Student: The target is TsgA13, a putative ABC transporter glucose-binding protein from Haloferax volcanii. Its sequence is: TGGDTGDTDDTEASETTASEGTTSGTTTGDVETTDGGGPSEGETVNAAWVYISEIGDLGWSWAHDQARQAVDEQYDWLETEYTEAVAPSDSERVFEQYAQGDVDVIFGTTFGYQDPMYAVAEDYPDTVFEHATGYRTRENMGRYMGRIYEPRYLAGQATGMVTENNTIGYVAAFPIPEVVRSINAMALGARSVNPEATFKVRWVNAWFDPPTAREAANALIDEGCDVIAQEQDSPAAVRAASDAGVWTSGYNAPMGQFGGENYLISPIWDWTEFYGPTLESLHEGSWEADAFWGGMETGVPMLDEWGPNVSQEVKDQVAATEEQILNDELDVWAGSAFEGESDEFLFQEMSSFVEGVEGEVPS

The binder starts as this nanobody, numbered sequentially rather than by an antibody scheme: EVQLVESGGGLVQPGGSLRLSCAASGFTFRSYWMYWVRQAPGKGLEWVSEISTGGSLTKYPDSVKGRFTISRDNAKNTLYLQMNSLRPEDTAVYYCARGSTYYKWGSGTFDYRGQGTLVTVSS

Predicted complex (target, then binder):
């Protein structure tokens, strides 16, 4: 997820900022775009990805690496490499090593890479940097993230329609805006079709901790939740729900095999829809730093396949709502405390729950 | 029910062009990678093209690269294959096929395909 923030054991330091702007597509107020670094038009592009975790995690890093493999296969002019399991405290060194070599673009895939990447980008203006989940840019450093709250809302409708206890459990990572946004969107979706639906949240305080995620899921089930959703970089909560015969919605990766007969659907990622165009622009010499914030219309945030026992009624409801989202006919936040809030607020500042979510966001 | 219905096949002379269409229904078309595959007489299925969910990635084998173009219109739930500079060896039944939304990078498997449309390239 774009929520790999805070999964580091290091304090991020603020570094100097260079705005990138001058062209259309800039979305942050301090970004100015000029012709950045990167290869000359038509030359081989050498691209590197830096991942917070191992690519076999079936979560966030896995989803990014699936896209790397896809673009690697697609473009004869592209050479790719990656470094996995890079803690934010080590990331500056890794970015520097790539920038000193023949790498033209470096993708940093977790929030904790922001300040290290921002610092290195200043020192290597001929290298292009792209940072997933962050909020800072430079002339040679863009950022990217998807509006996963859109498919979260849709999965939320499914949870609201299938719950009999009107109590849905959410196994959450960290109490940061990214995660709060997902919880709120899912709750708004559920309550749009079932005003009696309520959410109980348990915080794992990690993106990846399968034993703790399983324990959180089981605790929520013991509290009466008959649907388990999750925001983790593993399928552990989905497996726990399946073992208990409870409906479940996963995250990041297709999880039908883990949810079995009780699988609903999952919000998932297709990062090829960002990486493809970005790498083509580098190859063509037209790349400019941008703040990509793509919704379902881009194909980046999306839904997995439905589980085997999900009714046609649920599928039809979600399909109708999805069409509204894609046609800009539905504001996920309408009628909530967050109606009318800017993309910046939604991205960086949401820190309280909507109606129907029990308790308060921990401070 | 998943349905994929191909059309646009026919008889064409070498060097000619055809455009195939595939109408999709019964699933969320925009969430799936889509494929064209073909089967020449007496041969197995041959991959012809693939396209990502939003259309940003396309891929072709060397046998058709530069001559064939895959595209999609997600608003119309329709997949296309523009075939130019056709050769006799392009003669085959062409199938529209649905991949998984996710496992494309590591799998290459198809879970549904249509009935096909025949393309015959002969003088």
């Amino acid at each position: 997820t774009g929520g790999d923030t805070g999964d580091t054991d290091d304090t991020e330091a603020s570094e100097t900022t260079a705005s990138e702007g001058t062209t259309s597509g800039t979305t942050t107020g301090d970004v100015e775009t000029t012709d950045g670094g990167g290869p000359s038009e038509g030359e081989t592009v050498n691209a590197a990805w830096v991942y917070i975790s191992e690519i076999g995690d079936l979560g966030w890093s896995w989803a990014h690496d699936q896209a790397r493999q896809a673009v690697d296969e697609q473009y004869d002019w592209l050479e790719t490499e990656y470094t996995e399991a890079v803690a934010p405290s080590d990331s500056e060194r890794v970015f520097e090593q790539y920038a000193q070599g023949d790498v033209d673009v470096i993708f940093g895939t977790t929030f904790g890479y922001q300040d290290p990447m921002y610092a290195v980008a200043e020192d290597y203006p001929d290298t292009v940097f792209e940072h997933a989940t962050g909020y800072r840019t430079r002339e040679n450093m863009g950022r990217y993230m998807g509006r996963i709250y859109e498919p979260r809302y849709l999965a939320g409708q499914a949870t609201g329609m299938v719950t009999e206890n009107n109590t849905i459990g959410y196994v959450a990572a960290f109490p940061i805006p990214e995660v709060v946004r997902s919880i709120n969107a899912m709750a708004l979706g559920a309550r749009s079709v079932n005003p009696e639906a309520t959410f109980k949240v348990r915080w794992v305080n990690a993106w990846f901790d399968p034993p703790t995620a399983r324990e959180a899921a089981n605790a929520l089930i013991d509290e009466g939740c008959d649907v388990i959703a999750q925001e983790q970089d593993s399928p552990a909560a989905v497996r726990a729900a399946s073992d208990a015969g409870v409906w479940t919605s996963g995250y990041n990766a297709p999880m039908g095999q883990f949810g079995g007969e009780n699988y609903l659907i999952s919000p998932i990622w297709d990062w090829t829809e960002f990486y493809g165009p970005t790498l083509e622009s580098l190859h063509e010499g037209s790349w400019e730093a941008d703040a990509f914030w793509g919704g379902m219309e881009t194909g980046v945030p999306m839904l997995d396949e439905w589980g085997p026992n999900v009714s046609q009624e649920v599928k039809d409801q979600v399909a109708a709502t999805e069409e509204q989202i894609l046609n800009d006919e539905l504001d996920v936040w309408a009628g909530s405390a967050f109606e009318g809030e800017s993309d910046e607020f939604l991205f960086q500042e949401m820190s309280s729950f909507v109606e129907g979510v029990e308790g308060e966001v921990p401070s | 029910e998943v349905q994929l219905v191909e059309s646009g096949g026919g008889l064409v002379q070498p060097g000619g062009s055809l455009r195939l269409s595939c109408a999709a229904s019964g699933f969320t078309f925009r969430s799936y990678w889509m494929y064209w595959v073909r089967q020449a007489p007496g041969k197995g299925l041959e991959w012809v093209s693939e396209i990502s969910t939003g259309g940003s990635l396309t891929k072709y084998p060397d046998s058709v690269k530069g001559r064939f173009t895959i595209s999609r219109d997600n608003a119309k739930n329709t997949l296309y294959l523009q075939m130019n500079s056709l050769r006799p060896e392009d003669t085959a039944v062409y199938y529209c096929a649905r991949g998984s939304t996710y496992y494309k990078w590591g799998s290459g498997t198809f879970d549904y395909r249509g009935q096909g449309t025949l393309v015959t390239v002969s003088s």

What is the site like?

Tutor: It spans helices, strands and loops, mixing acidic side chains with nonpolar ones. Every structure and binding effect here is computed by a prediction model, not measured in a laboratory. The starting nanobody has no reliable pose on the target. It is our first reference, the running best against which each design is compared.

Student: Can you tell me whether Trp33Arg/Pro61Ala improves or worsens binding?

Tutor: Neither; the prediction is equally poor. CDR1 trades an aromatic ring for a positive charge and the framework loses a proline, but the binder still finds no convincing placement. The reference stays.

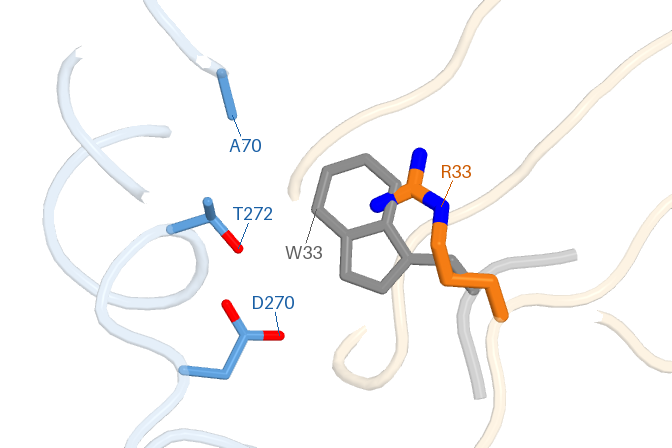
Trp33Arg, with the old side chain gray, the new one orange, and target Ala70, Asp270 and Thr272 blue. The close-ups each come from a single predicted structure, whose polar contacts are dashed; the text goes by what most predictions agree on, which may be fewer bonds.

Student: Say whether Trp33Thr/Trp105Ala raises binding.

Tutor: It doesn't; predicted binding is flat. Removing bulky rings from CDR1 and CDR3 leaves the pose uncertain. Although no clear gain, this design becomes the reference, so Thr33 and Ala105 carry forward.

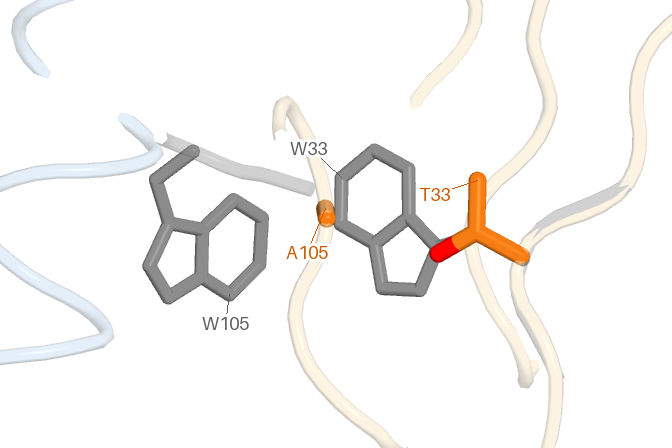
Trp33Thr/Trp105Ala, with the old binder laid onto the new pose and no target residue near enough to draw.

Student: Does binding rise after Thr33Arg/Lys104Pro/Ala105Trp?

Tutor: No, it stays just as poor in the model. CDR1 gains arginine, while CDR3 takes a backbone-restricting proline and recovers its tryptophan. No trustworthy contacts emerge, and the reference stands.

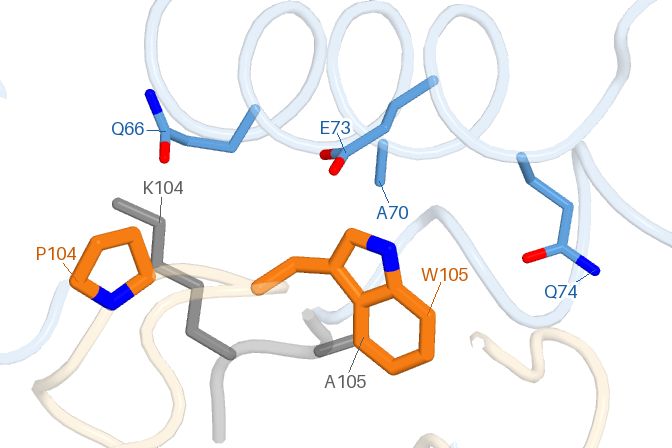
Lys104Pro/Ala105Trp, with target Gln66, Ala70, Glu73 and Gln74.

Student: Rate Gly54Gln/Lys59Gly: helps, hurts, or neutral?

Tutor: Neutral, as predicted. CDR2 gains a polar side chain and loses a charged one, but without a dependable pose before or after, we learn little about either position. Neither mutation is kept.

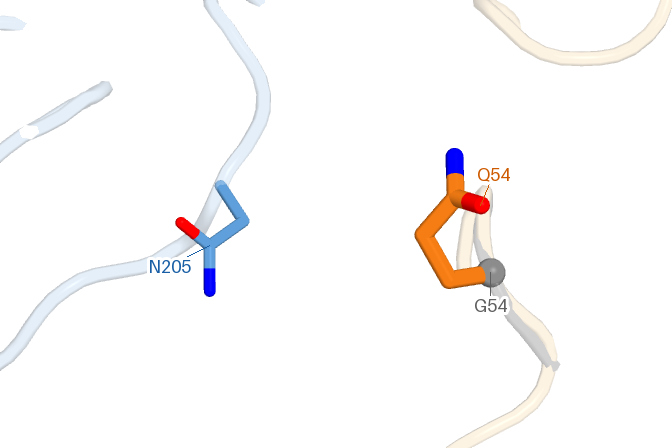
Gly54Gln and target Asn205, with the old binder laid onto the new pose.

Student: Is Thr33Lys/Lys104Gln/Ala105Trp likely to strengthen binding?

Tutor: No, it is predicted to be neutral. Moving a positive charge from CDR3 to CDR1 while restoring the tryptophan leaves the placement unresolved, so the reference holds.

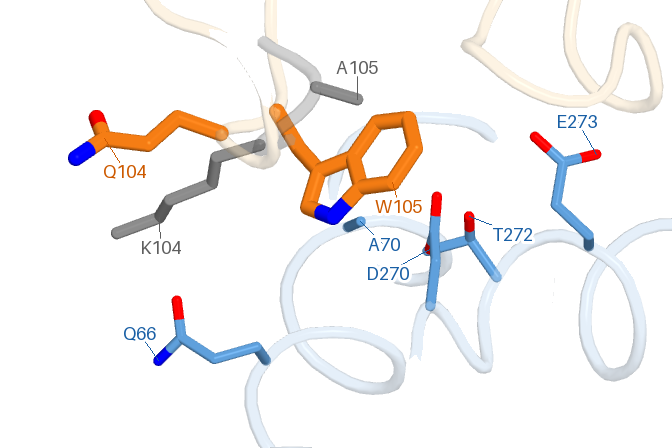
Lys104Gln/Ala105Trp, with target Gln66, Ala70, Asp270, Thr272 and Glu273.

Student: What verdict would you give Thr33Tyr/Ala105Trp?

Tutor: Neutral; computed binding remains poor. Both binder positions are aromatic again, as at the start, and again the pose is doubtful. The design is set aside.

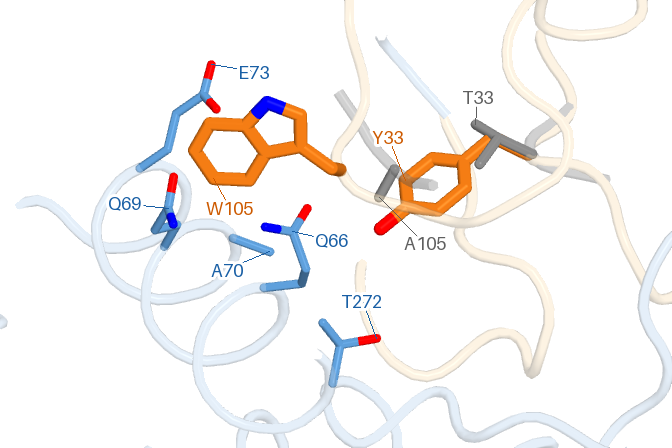
Thr33Tyr/Ala105Trp, with target Gln66, Gln69, Ala70, Glu73 and Thr272.

Student: Does Thr33His/Ala105Trp improve or worsen binding?

Tutor: It improves predicted binding and becomes the reference. A credible pose appears, with binder Trp105 resting against Ala70 on a target helix. In CDR2, Thr53 hydrogen-bonds to target Asp270 and Glu273.

Trp105 alone is not enough, since the start and the Tyr33 design also have it. Both differ from this design only at position 33, which singles out histidine. Yet His33 makes no lasting target contact, so the contacts don't explain its benefit. Perhaps its smaller ring helps the neighbouring loops settle.

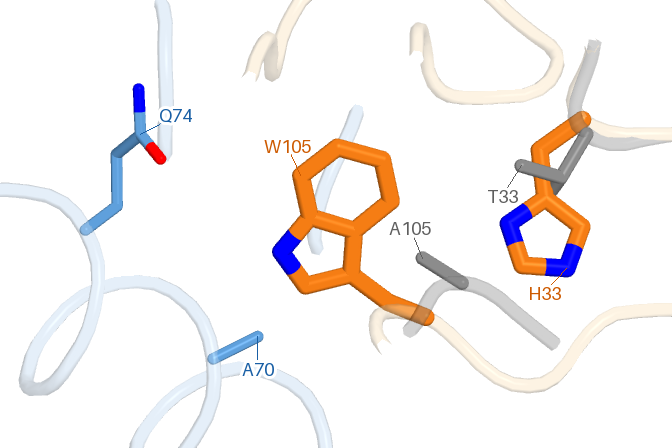
Thr33His/Ala105Trp and target Ala70 and Gln74, with the old binder laid onto the new pose.

Student: Say whether His33Arg/Gly99Asp/Lys104Gln raises binding.

Tutor: It doesn't; it lowers predicted binding, and the reference stays. None of the replaced residues steadily touches the target, yet the pose becomes unreliable. The cause may be indirect, such as a change in loop shape on losing His33 or CDR3's flexible Gly99, but no single mutation can be blamed.

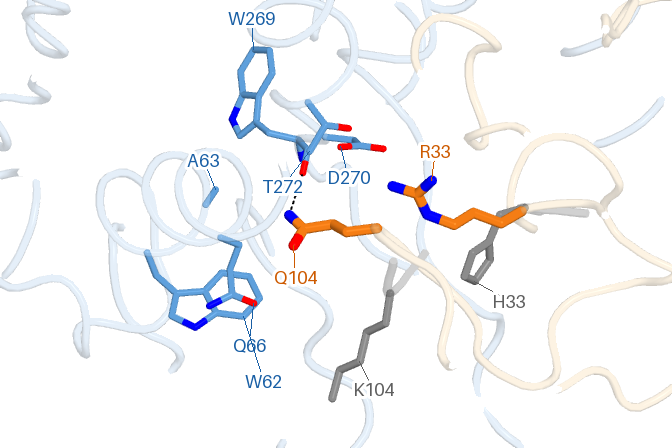
His33Arg/Lys104Gln, with target Trp62, Gln66, Trp269, Asp270 and Thr272.

Student: Determine whether binding rises after Arg98Lys/Lys104Gln.

Tutor: No, it stays about flat in the prediction. Neither CDR3 position holds a target contact before or after. Elsewhere there are trades: binder Tyr102 leaves target Glu305 and takes over from binder Tyr103 against target Ile268. The pair seems tolerated, but is not carried forward.

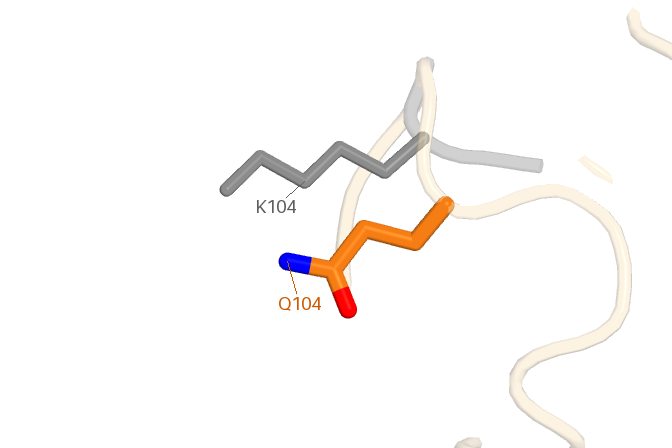
Lys104Gln, with no target residue close enough to show.

Student: How would you rate His33Arg/Thr53Tyr/Lys104Gln?

Tutor: It hurts modelled binding badly and is dropped. Binder Thr53 had hydrogen-bonded to target Asp270 and Glu273, and now no reliable pose remains. A small hydroxyl-bearing side chain suits those carboxylates, whereas tyrosine carries its hydroxyl much farther out and may crowd them. That is only an inference, especially as His33 is lost too.

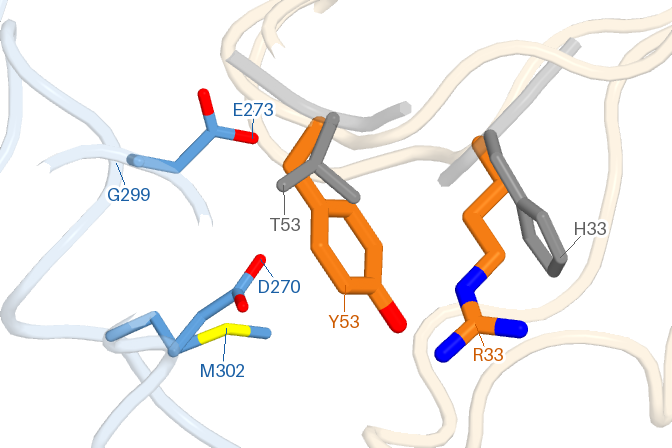
His33Arg/Thr53Tyr, with target Asp270, Glu273, Gly299 and Met302.

Student: Is Gly54Ile/Leu57His/Tyr102Phe likely to strengthen binding?

Tutor: No, it is expected to weaken it greatly, so the reference remains. In CDR2, Gly54's backbone had hydrogen-bonded to target Glu273, and Leu57 had nestled against target Gln74, Tyr75 and Thr272. In CDR3, Tyr102 had hydrogen-bonded to the backbone of target Leu303 and Asp304. Now the binder cannot be placed with confidence.

Isoleucine may strain the CDR2 turn, histidine may be too polar for leucine's niche, and phenylalanine lacks tyrosine's hydroxyl. Their shares cannot be separated.

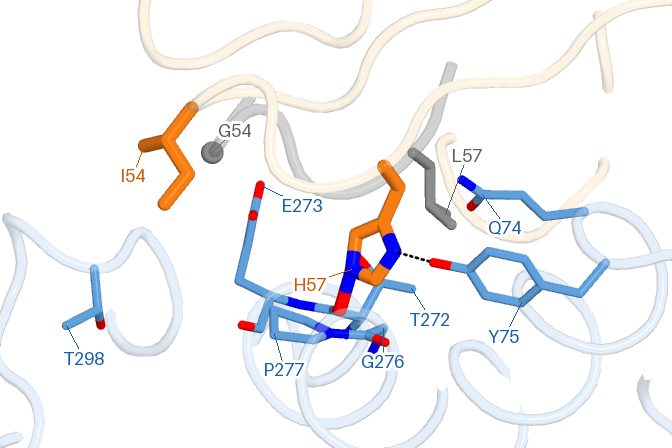
Gly54Ile/Leu57His, with target Gln74, Tyr75, Thr272, Glu273 and Pro277.

Student: What is your verdict on Thr28Ile/Ser100Lys?

Tutor: Very favourable; predicted binding goes up sharply, and this becomes the reference. In CDR1, Thr28 had no regular partner, whereas Ile28 lies against target Glu305 and Trp306 and hydrogen-bonds to Glu305 through its backbone. The pose shifts too: binder Tyr102 moves from target Glu305 to Ile268, and binder Tyr103 from target Ile268 to Gln66.

Nonpolar isoleucine plausibly suits the tryptophan's surface. Lys100 in CDR3, like the serine before it, holds no contact, though its charge might complement this acidic target. The credit belongs to the pair.

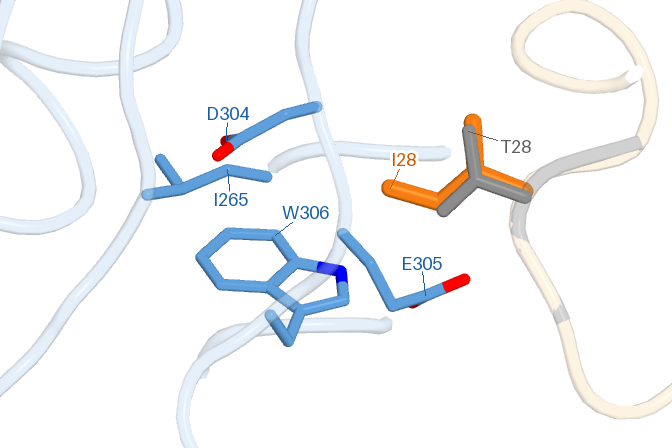
Thr28Ile and target Ile265, Asp304, Glu305 and Trp306, with the old binder laid onto the new pose.

Student: Can you tell me whether His33Arg/Pro61Ala improves or worsens binding?

Tutor: It worsens predicted binding and is not kept. Neither position had engaged the target. In a shifted pose, Arg33 only grazes target Ala70, and framework Ala61 meets target Glu20. Framework Val37 and Leu45 also pick up the target's N-terminal stretch, while binder Ile28 loses target Glu305 and binder Tyr102 loses target Ile268. The new framework contacts apparently fail to make up for those the loops give up.

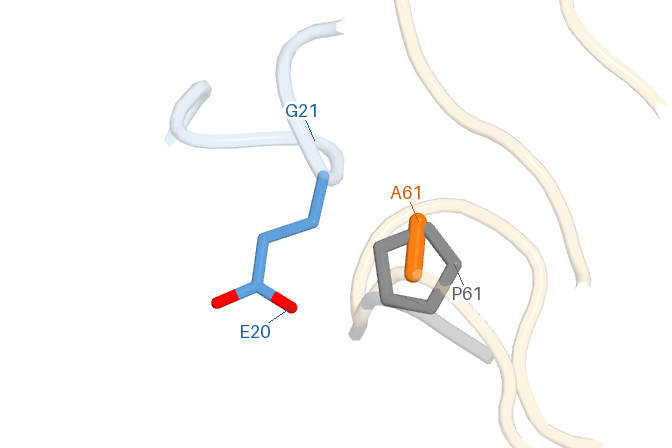
Pro61Ala and target Glu20 and Gly21, with the old binder laid onto the new pose.

Student: Say whether Lys65Glu/Tyr102Trp raises binding.

Tutor: It doesn't; computed binding is about the same, and the reference stays. Framework position 65 has no stable target contact either way. Trp102 keeps tyrosine's packing against target Pro254, Ile268 and Met302, adds Asp270, and hydrogen-bonds to Asp9. As the pose shifts, binder Tyr103 gains target Asp9 and Asp10 but leaves Gln66, while binder Arg30 and Leu57 lose target Leu326 and Thr272, respectively. Gains and losses may simply cancel.

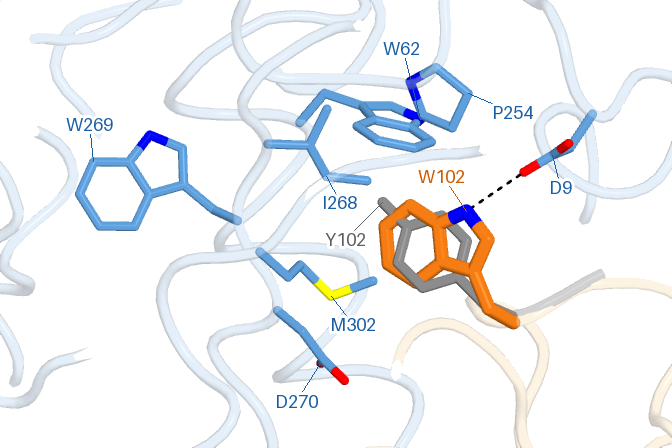
Tyr102Trp, with target Asp9, Pro254, Ile268, Asp270 and Met302.

Student: Which design is best overall?

Tutor: The one carrying Thr28Ile/Trp33His/Ser100Lys relative to the start. It is predicted to bind far better than the starting nanobody, though confidence in its interface is only moderate. Its sequence is: EVQLVESGGGLVQPGGSLRLSCAASGFIFRSYHMYWVRQAPGKGLEWVSEISTGGSLTKYPDSVKGRFTISRDNAKNTLYLQMNSLRPEDTAVYYCARGKTYYKWGSGTFDYRGQGTLVTVSS

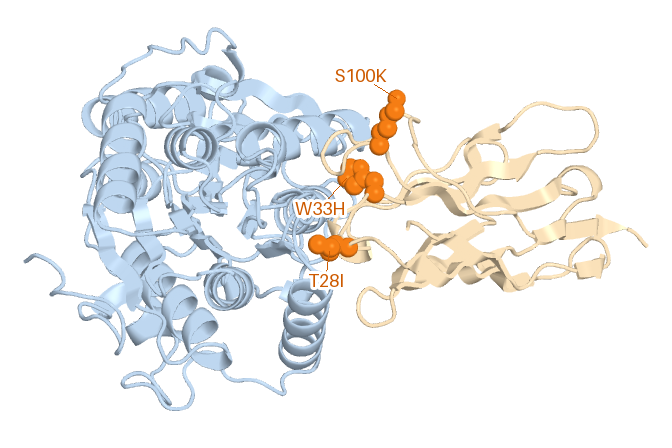
The final complex, with the target pale blue, the binder pale orange, and side chains differing from the start as orange spheres.

Student: So what does this target want from a binder?

Tutor: The predictions favour an interface shared by all three loops. In CDR1, nonpolar Ile28 meets target Glu305 and Trp306, Ser31 and Tyr32 supply hydrogen bonds, and positive Arg30 forms a salt bridge with target Glu322. At position 33, histidine fares best of the residues tried, despite having no steady partner.

In CDR2, they favour small residues from Ser52 to Ser56, surrounding target Glu273 with hydroxyl and backbone hydrogen bonds. Aliphatic Leu57 provides packing, and Lys59 pairs with target Glu73.

In CDR3, they favour aromatics: tyrosine or tryptophan at 102 against target Pro254, Ile268 and Met302, Tyr103 against target Trp62 and Gln66, and Trp105 against target Ala70, Glu73 and Gln74.

They argue against arginine at binder position 33, bulky residues at 53 or 54, and trading loop contacts for framework ones, although each of those warnings comes from designs with several mutations at once.